# Tuning a minibinder against a Burkholderia DUF3775 protein

The target is a DUF3775 domain-containing protein from Burkholderia.

Target sequence: MTNRARDAAGIIEFLMDRLDFKQLAEEDLDFLLCANEQAVLEARNLSEVVSGIGCLISRDQASEGAKSGALWDDDVPVLLWSIASQIGIIGKLAYIGGEVDYELRRRAEARIPTKESRHG

Starting binder sequence: SQADAVLLLRIIILHGLARQLVYNPRLRNALSPEDRARARDLFARLGREKDDFIEGPPPDPEELERLRATFREYAAVRARLRDRVREGERAQ

Every structure and every effect on binding described here is computed, not measured.

## The hydrophobic face and its surroundings

The first step changes the binder's Tyr74 to Trp, and predicted binding stays about the same. In helix 4, neither ring keeps a steady hold on the target, so the larger side chain appears to add little. The starting design remains the running best.

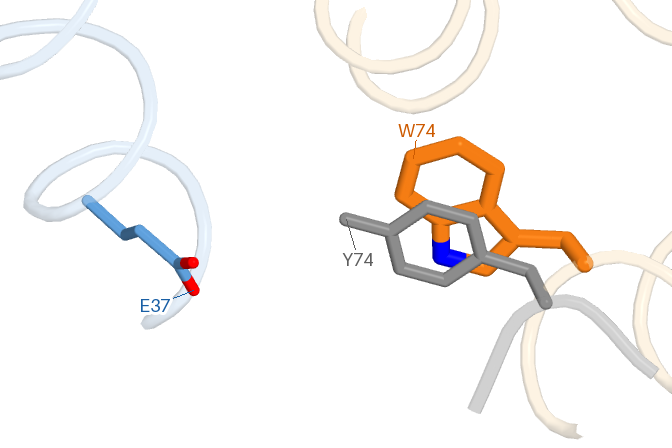
Binder Tyr74 to Trp, with the old side chain in gray, the new one in orange and the target's Glu37 in blue. The close-ups each come from a single predicted structure, whose polar contacts are dashed; the description keeps to bonds found in a majority of the models.

Changing the binder's Leu9 to Lys is predicted to diminish binding. From helix 1, the leucine nestles among the target's Ile12, Leu15, Leu32 and Ile96, whereas the lysine variant cannot be placed reliably on the target. A likely reason is that a charged amine would have to shed water to enter this oily patch, and these side chains offer nothing in return.

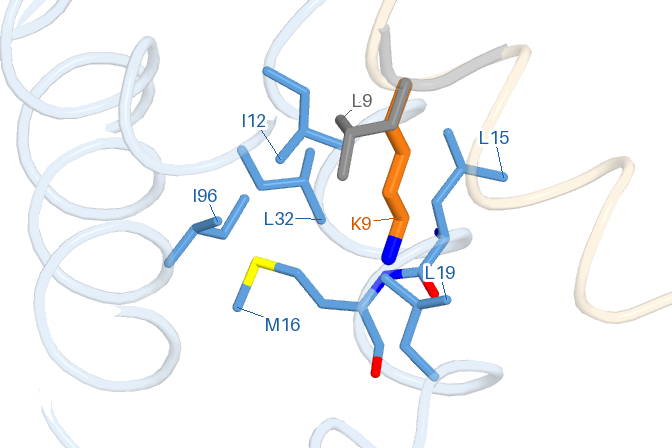
Binder Leu9 to Lys, laid onto the earlier design's pose, with target Ile12, Leu15, Met16, Leu19, Leu32 and Ile96.

At the same binder position, Leu9 to Val also comes out behind in the prediction. Again no dependable binding arrangement emerges. Valine is hydrophobic, but it is shorter than leucine and less comfortable in a helix. Taken with the lysine result, this suggests that the patch needs reach and shape as well as nonpolar character, and Leu9 stays.

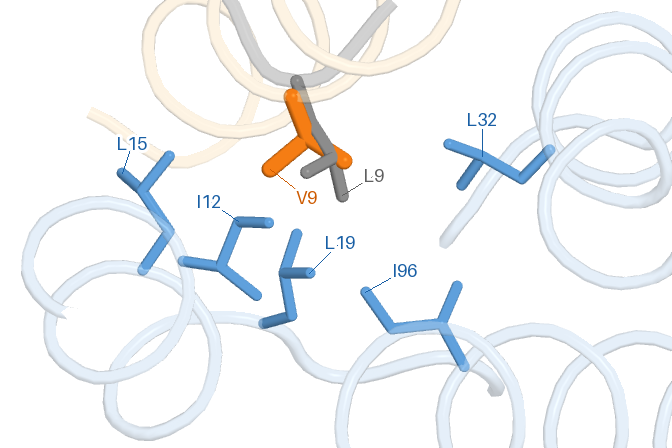
Binder Leu9 to Val, with target Ile12, Leu15, Leu19, Leu32 and Ile96.

With Leu14 to Met, further along helix 1, the binder is predicted to bind about as well as before. Methionine rests against the target's Phe31 just as leucine does, so either long nonpolar chain seems to serve. Binder Gln20 gains a hydrogen bond to target Glu42, while binder Ile13 loses touch with target Gln38. The mutation is not kept.

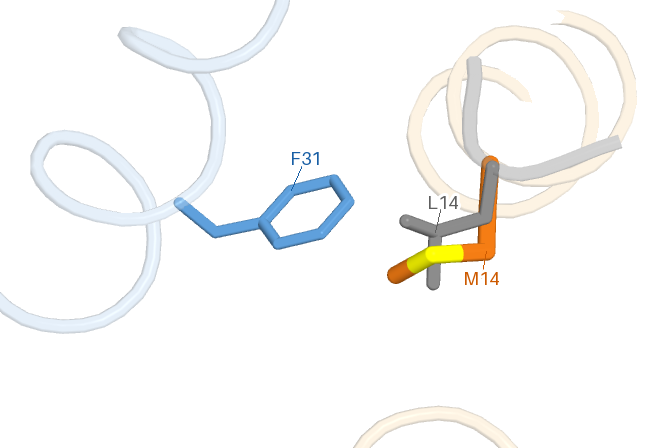
Binder Leu14 to Met beside the target's Phe31.

In the binder's helix 2, Leu27 to Phe comes out roughly level in the prediction. Both side chains lie against the target's Leu41, and the ring finds no additional partner. Elsewhere, binder Leu9 picks up target Leu19 and binder Ile13 lets go of target Gln38. The starting design is still the running best.

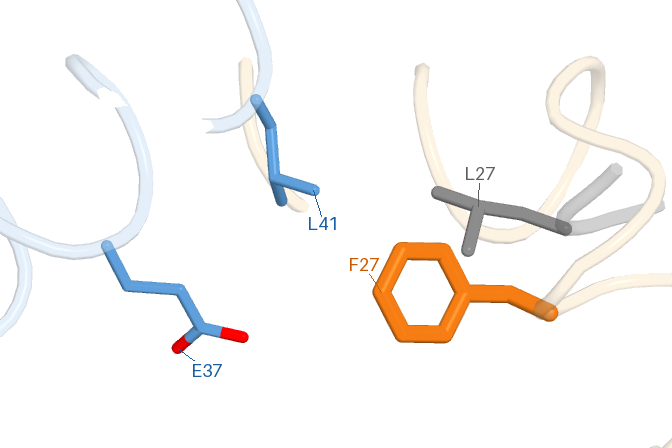
Binder Leu27 to Phe, with target Glu37 and Leu41.

The next step combines Ile13 to Ala, Gln20 to Phe and Arg26 to Tyr, and this binder is predicted to bind worse. In the running best, Ile13 fits among the target's Phe31, Cys34, Ala35, Gln38 and Leu93. Binder Gln20 leans on target Leu41, and binder Arg26 has no lasting partner. The variant's placement is too uncertain to show new contacts. Cutting back the well-surrounded isoleucine is a plausible cause, but its effect cannot be separated from the others.

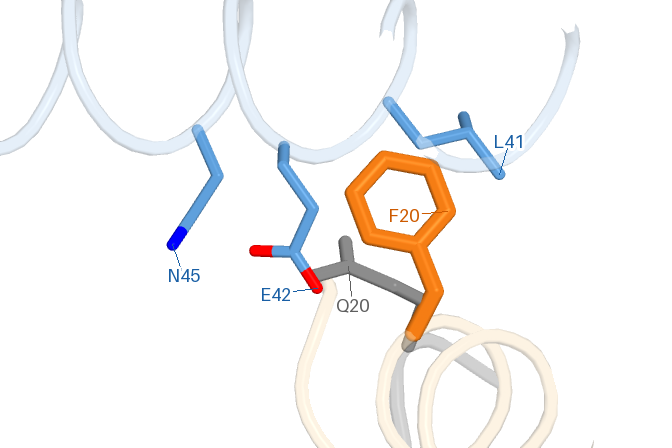
Binder Gln20 to Phe, laid onto the earlier design's pose, with target Leu41, Glu42 and Asn45.

Together, Gln2 to Tyr, Ala5 to Val and Leu14 to Tyr in the binder's helix 1 are predicted to diminish binding. Gln2 originally touches the target's Leu19 and makes hydrogen bonds to its Gln23 and the backbone of its Asp20. Binder Ala5 grazes target Leu15 and Leu19, and binder Leu14 meets target Phe31. Each replacement is bulkier, and the variant settles into no convincing complex. Crowding or lost hydrogen bonds could be responsible, and the set is dropped.

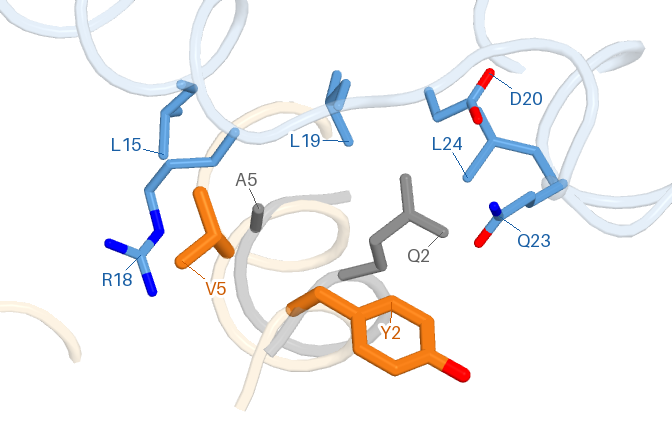
Binder Gln2 to Tyr and Ala5 to Val, laid onto the earlier design's pose, with target Leu15, Arg18, Leu19, Asp20, Gln23 and Leu24.

## The target's acidic residues and Phe31

Changing Arg78 to Met in the binder's helix 4 is predicted to boost binding greatly. The arginine forms a salt bridge with the target's Glu37, while the methionine has no steady contact with the target. The gains appear elsewhere: binder Arg10 pairs with target Glu27, binder Arg68 pairs with target Asp28, and binder Leu17 reaches target Cys34. Binder Ile13 gives up its contact with target Gln38.

One reading is that removing the arginine lets the binder settle into a position that serves its other side chains better. A salt bridge in a model is therefore not proof that a residue is the best choice for its position. This variant becomes the running best.

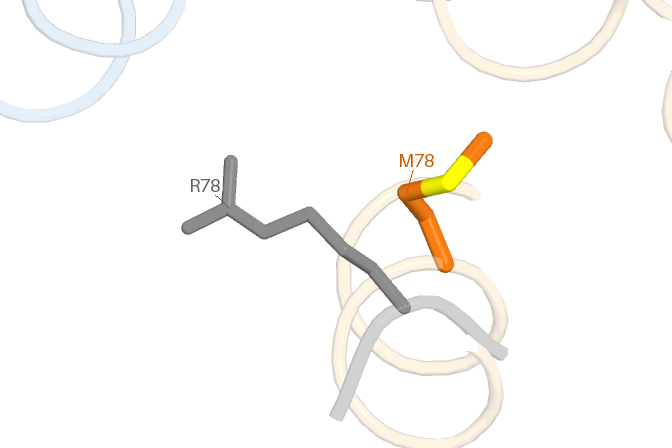
Binder Arg78 to Met, with the old binder laid onto the new pose and no target residue close enough to be drawn.

On that background, the binder mutation Leu14 to Ala comes out far behind in the prediction. Leucine sits against the target's Phe31, which the methyl group of alanine only brushes. Binder Arg10 also loses its salt bridge to target Glu27, and binder Arg68 loses its bridges to target Glu27 and Asp28. Since this is a lone mutation, it suggests that the leucine helps hold the nearby charged groups in register. Leu14 is retained.

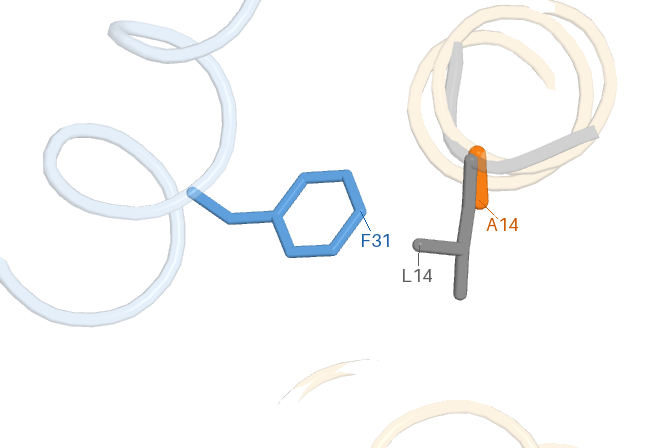
Binder Leu14 to Ala beside the target's Phe31.

A binder carrying Ala5 to Glu, Asn24 to Tyr and Phe71 to Lys is predicted to bind worse. Position 5 trades the target's Leu19 for its Leu15 and a salt bridge with its Arg18. In a binder loop, Asn24 only skims target Leu41 and Asn45, whereas the tyrosine lies along target Arg44, Asn45 and Glu48 and hydrogen bonds to that glutamate. Binder Lys71 touches target Phe31, as the phenylalanine does.

Despite these and other new contacts, binder Leu9 loses target Ile12, binder Ile13 loses target Phe31, and binder Arg10 exchanges its salt bridge with target Glu27 for a backbone hydrogen bond. Gains at the rim seem not to repay a looser center, and the mutations are set aside.

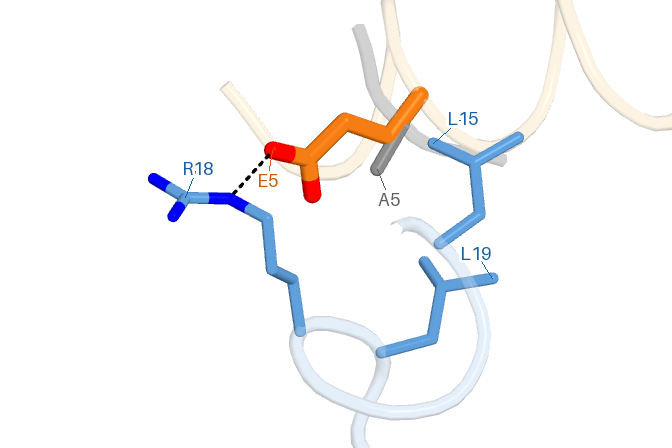
Binder Ala5 to Glu, with target Leu15, Arg18 and Leu19.

## Helix 4 and the margins of the interface

Making Leu67 to Phe, Arg68 to Tyr and Tyr74 to Leu in the binder is predicted to diminish binding sharply. Of the original residues, only Arg68 steadily engages the target, through salt bridges to its Glu27 and Asp28. The variant has no trustworthy bound position. Tyrosine cannot supply a positive charge, which makes that mutation a suspect, although the other two might disturb the binder's own packing.

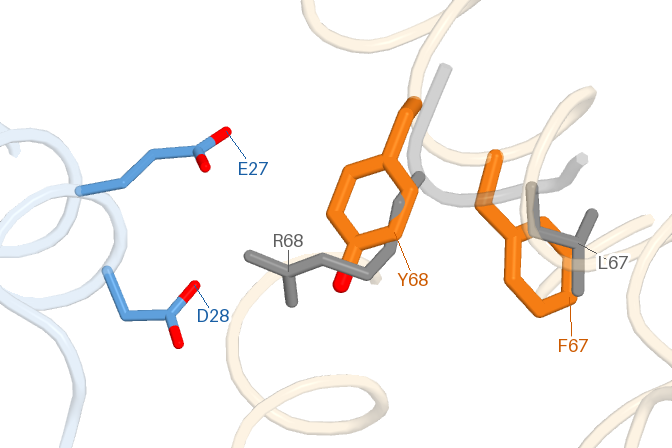
Binder Arg68 to Tyr and Leu67 to Phe, laid onto the earlier design's pose, with target Glu27 and Asp28.

With Leu27 to Ile, Tyr74 to Trp and Ala76 to Gly, the binder comes out ahead in the prediction. Isoleucine makes only glancing contact with the target's Leu41, where leucine packs against it, and binder positions 74 and 76 have no steady partner on the target before or after. The contacts do not explain the gain, and no single mutation can take the credit. All three join Met78 in the new running best.

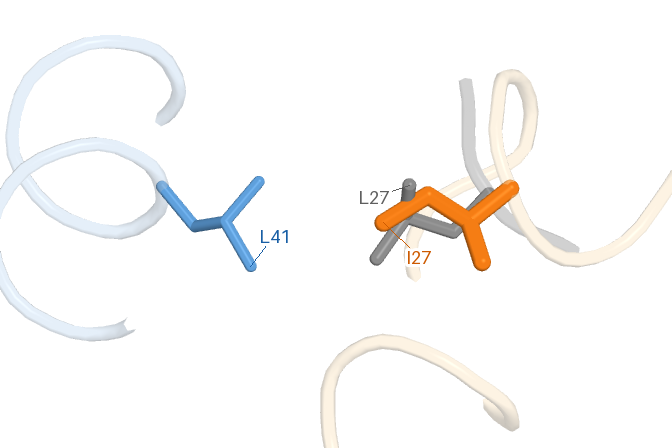
Binder Leu27 to Ile beside the target's Leu41.

The next step changes Arg66 to Ala, Leu67 to Ile and Arg68 to Tyr, giving a binder predicted to bind far worse. Neither Arg66 nor Leu67 holds on to the target, while Arg68 pairs with the target's Glu27 and Asp28. The new complex is too uncertain to interpret. Losing the charge that faces this acidic pair is again a reasonable explanation, though an unisolated one.

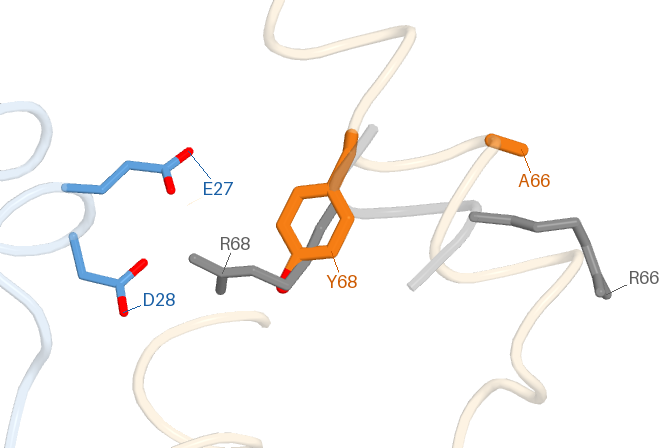
Binder Arg68 to Tyr and Arg66 to Ala, laid onto the earlier design's pose, with target Glu27 and Asp28.

Asp4 to Leu, Arg66 to Ala and Leu81 to Ala put the binder far behind in the prediction. None of the original residues, in helices 1 and 4, makes lasting contact with the target, yet the variant finds no reliable way to sit on it. Direct contacts offer no explanation, and the cause may lie within the binder's fold. The running best is unchanged.

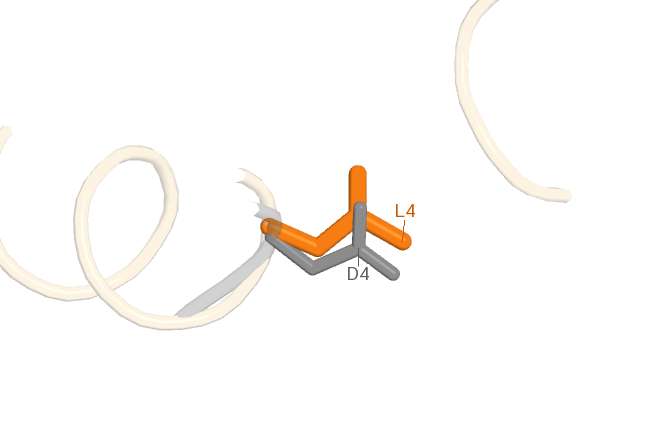
Binder Asp4 to Leu, with no target residue close enough to be drawn.

## In and around the patch at target Glu27, Asp28 and Phe31

Combining the binder mutations Leu14 to Ala, Glu49 to Tyr and Asp83 to Glu is predicted to diminish binding greatly. Positions 49 and 83 have no steady target contact in either form. Ala14 still touches the target's Phe31, and binder Trp74 now meets target Phe31 and Cys34. However, binder Ile13 loses that same phenylalanine, and binder Arg10 loses its salt bridge to target Glu27 and its packing against target Asp28. The tryptophan's new contacts apparently do not make up for what helix 1 gives up.

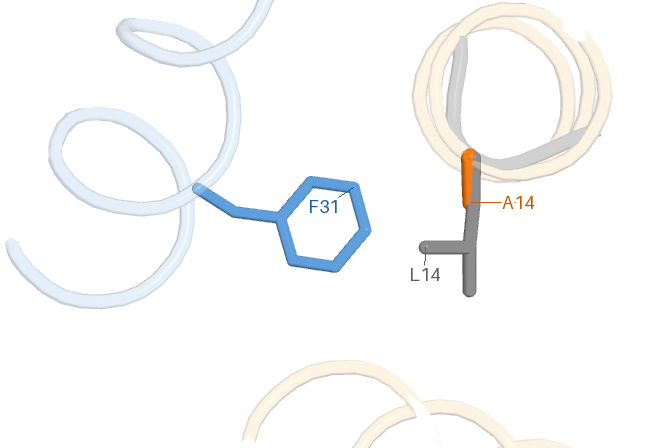
Binder Leu14 to Ala, shown with the target's Phe31.

When Leu14 to Ala and Glu49 to Tyr come with Arg68 to Tyr, the binder is predicted to bind worse than the running best. Its Ala14 keeps contact with target Phe31, its Tyr49 finds no partner, and its Tyr68 offers no steady replacement for the salt bridges to target Glu27 and Asp28. Binder Trp74 gains the same contacts as in the previous step, and binder Arg10 and Ile13 suffer the same losses. The contacts do not show why this setback is smaller.

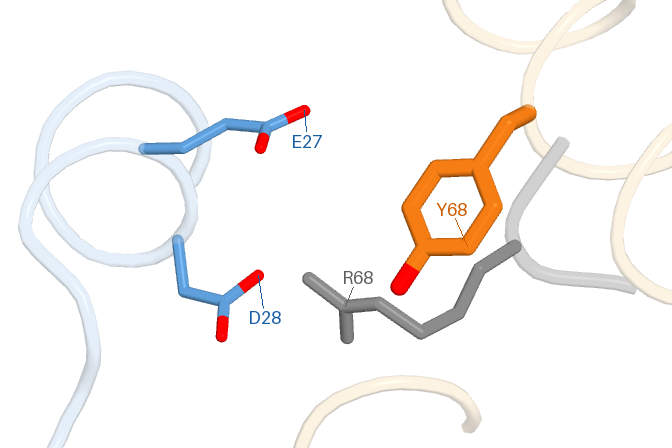
Binder Arg68 to Tyr, with target Glu27 and Asp28.

On its own, Leu64 to Gln in the binder's helix 4 comes out far behind in the prediction. Neither side chain steadily touches the target, yet contacts along helix 1 disappear: binder Arg10 with target Glu27, binder Ile12 with the target's own Ile12, and binder Leu17 with target Cys34. The leucine may support the packing that positions the binding helix, a job a polar amide would do poorly. Leu64 stays.

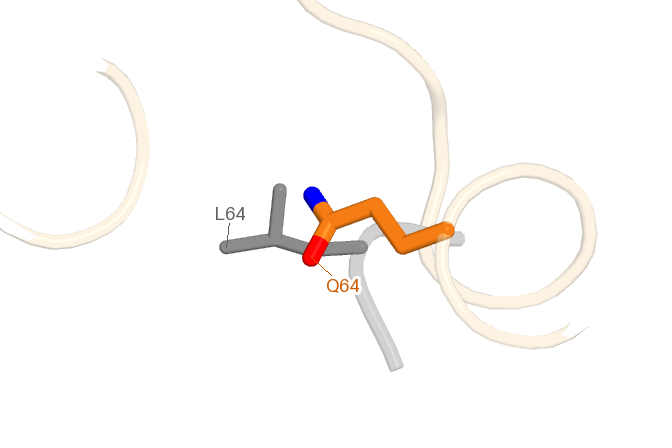
Binder Leu64 to Gln, with the old binder laid onto the new pose and no target residue near enough to be drawn.

A binder with Leu14 to Ala, Asn29 to Asp and Arg68 to Tyr is predicted to bind much worse. Its Ala14 still meets target Phe31, and position 29 has no steady partner either way. Its Tyr68 merely grazes target Glu27, in place of the arginine's salt bridges. Binder Val6 gains target Leu19, and once more binder Trp74 reaches target Phe31 and Cys34 while binder Arg10 and Ile13 lose contacts. Leu14 to Ala is the only mutation common to the variants showing this rearrangement, which suggests that it triggers the shift.

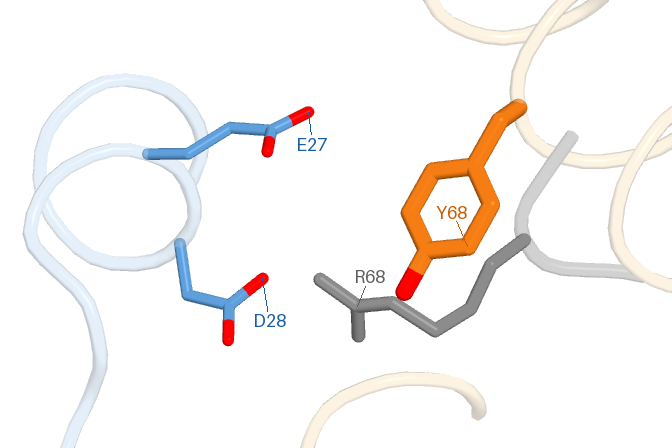
Binder Arg68 to Tyr beside the target's Glu27 and Asp28.

Changing the binder's Arg10 to Val, Leu14 to Tyr and Ile54 to Val is predicted to diminish binding severely. Val10 keeps the arginine's nonpolar contacts with target Phe31 and Leu32 but cannot form its salt bridges to target Glu27 and Asp28. Binder Tyr14 lies against target Phe31 and Cys34 and hydrogen bonds to the phenylalanine's backbone. In binder helix 3, the shorter Val54 loses hold of target Ile11.

Binder Gln2 gains a hydrogen bond to the backbone of target Arg18, but binder Ile13 and Leu17 lose target Phe31 and Glu37, respectively. The lost charge pairing and packing probably outweigh the new hydrogen bonds, and none of these mutations is kept.

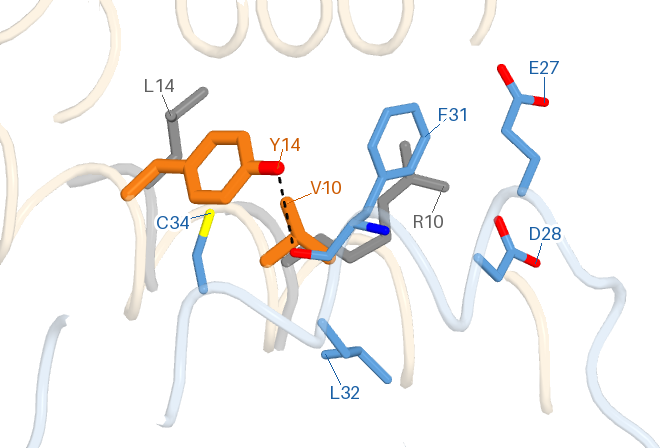
Binder Arg10 to Val and Leu14 to Tyr, with target Glu27, Asp28, Phe31, Leu32 and Cys34.

## The interface as a whole

The best design overall carries Leu27 to Ile, Tyr74 to Trp, Ala76 to Gly and Arg78 to Met. It is predicted to bind far better than the starting design, and its interface is modelled with confidence, although none of the new side chains makes firm contact with the target.

Final binder sequence: SQADAVLLLRIIILHGLARQLVYNPRIRNALSPEDRARARDLFARLGREKDDFIEGPPPDPEELERLRATFREWAGVMARLRDRVREGERAQ

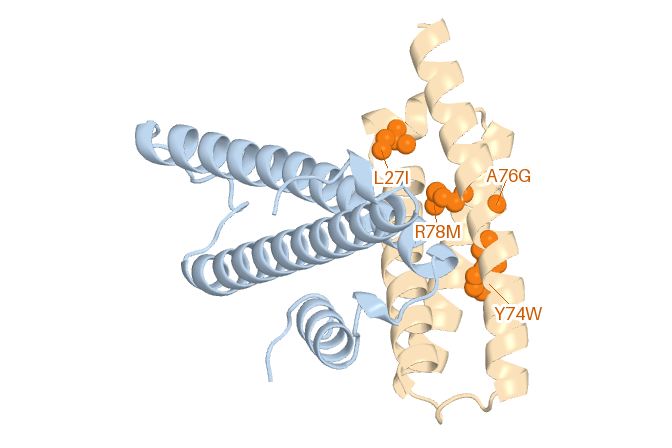
The whole final complex, with the target in pale blue, the binder in pale orange and the side chains that differ from the start as orange spheres.

The predictions favor a binder whose helix 1 presents a ridge of sizeable nonpolar side chains. Binder Leu9 fits among target Ile12, Leu15, Leu32 and Ile96, and binder Ile13 among target Phe31, Cys34, Ala35 and Leu93. The binder's Val6, Leu8, Ile12 and Leu17 extend the ridge, with its Ile54 and Phe71 alongside. Position 9 prefers leucine to lysine or valine, while position 14, facing target Phe31, accepts leucine or methionine and fares poorly with alanine.

Around this ridge, the predictions favor positive charge opposite the target's acids, especially binder Arg10 and Arg68 against target Glu27 and Asp28. In the final model, binder Arg72, Arg82, Arg19 and Arg26 also pair with target Glu27, Glu37, Glu42 and Glu48, respectively, although Arg26 lies near the like charge of target Arg44. Binder Gln2 adds a hydrogen bond to the backbone of target Asp20, and binder Gln20 and Asn24 bond to target Asn45. The placement of charge seems to matter, since binder position 78 does far better with methionine than with a salt-bridging arginine.

The predictions argue against shrinking or charging the central ridge, removing the arginines that face target Glu27 and Asp28, and buying contacts at the rim at the expense of the center. They also favor leucine over glutamine at binder position 64, so a residue with no steady target contact should not be assumed free to change.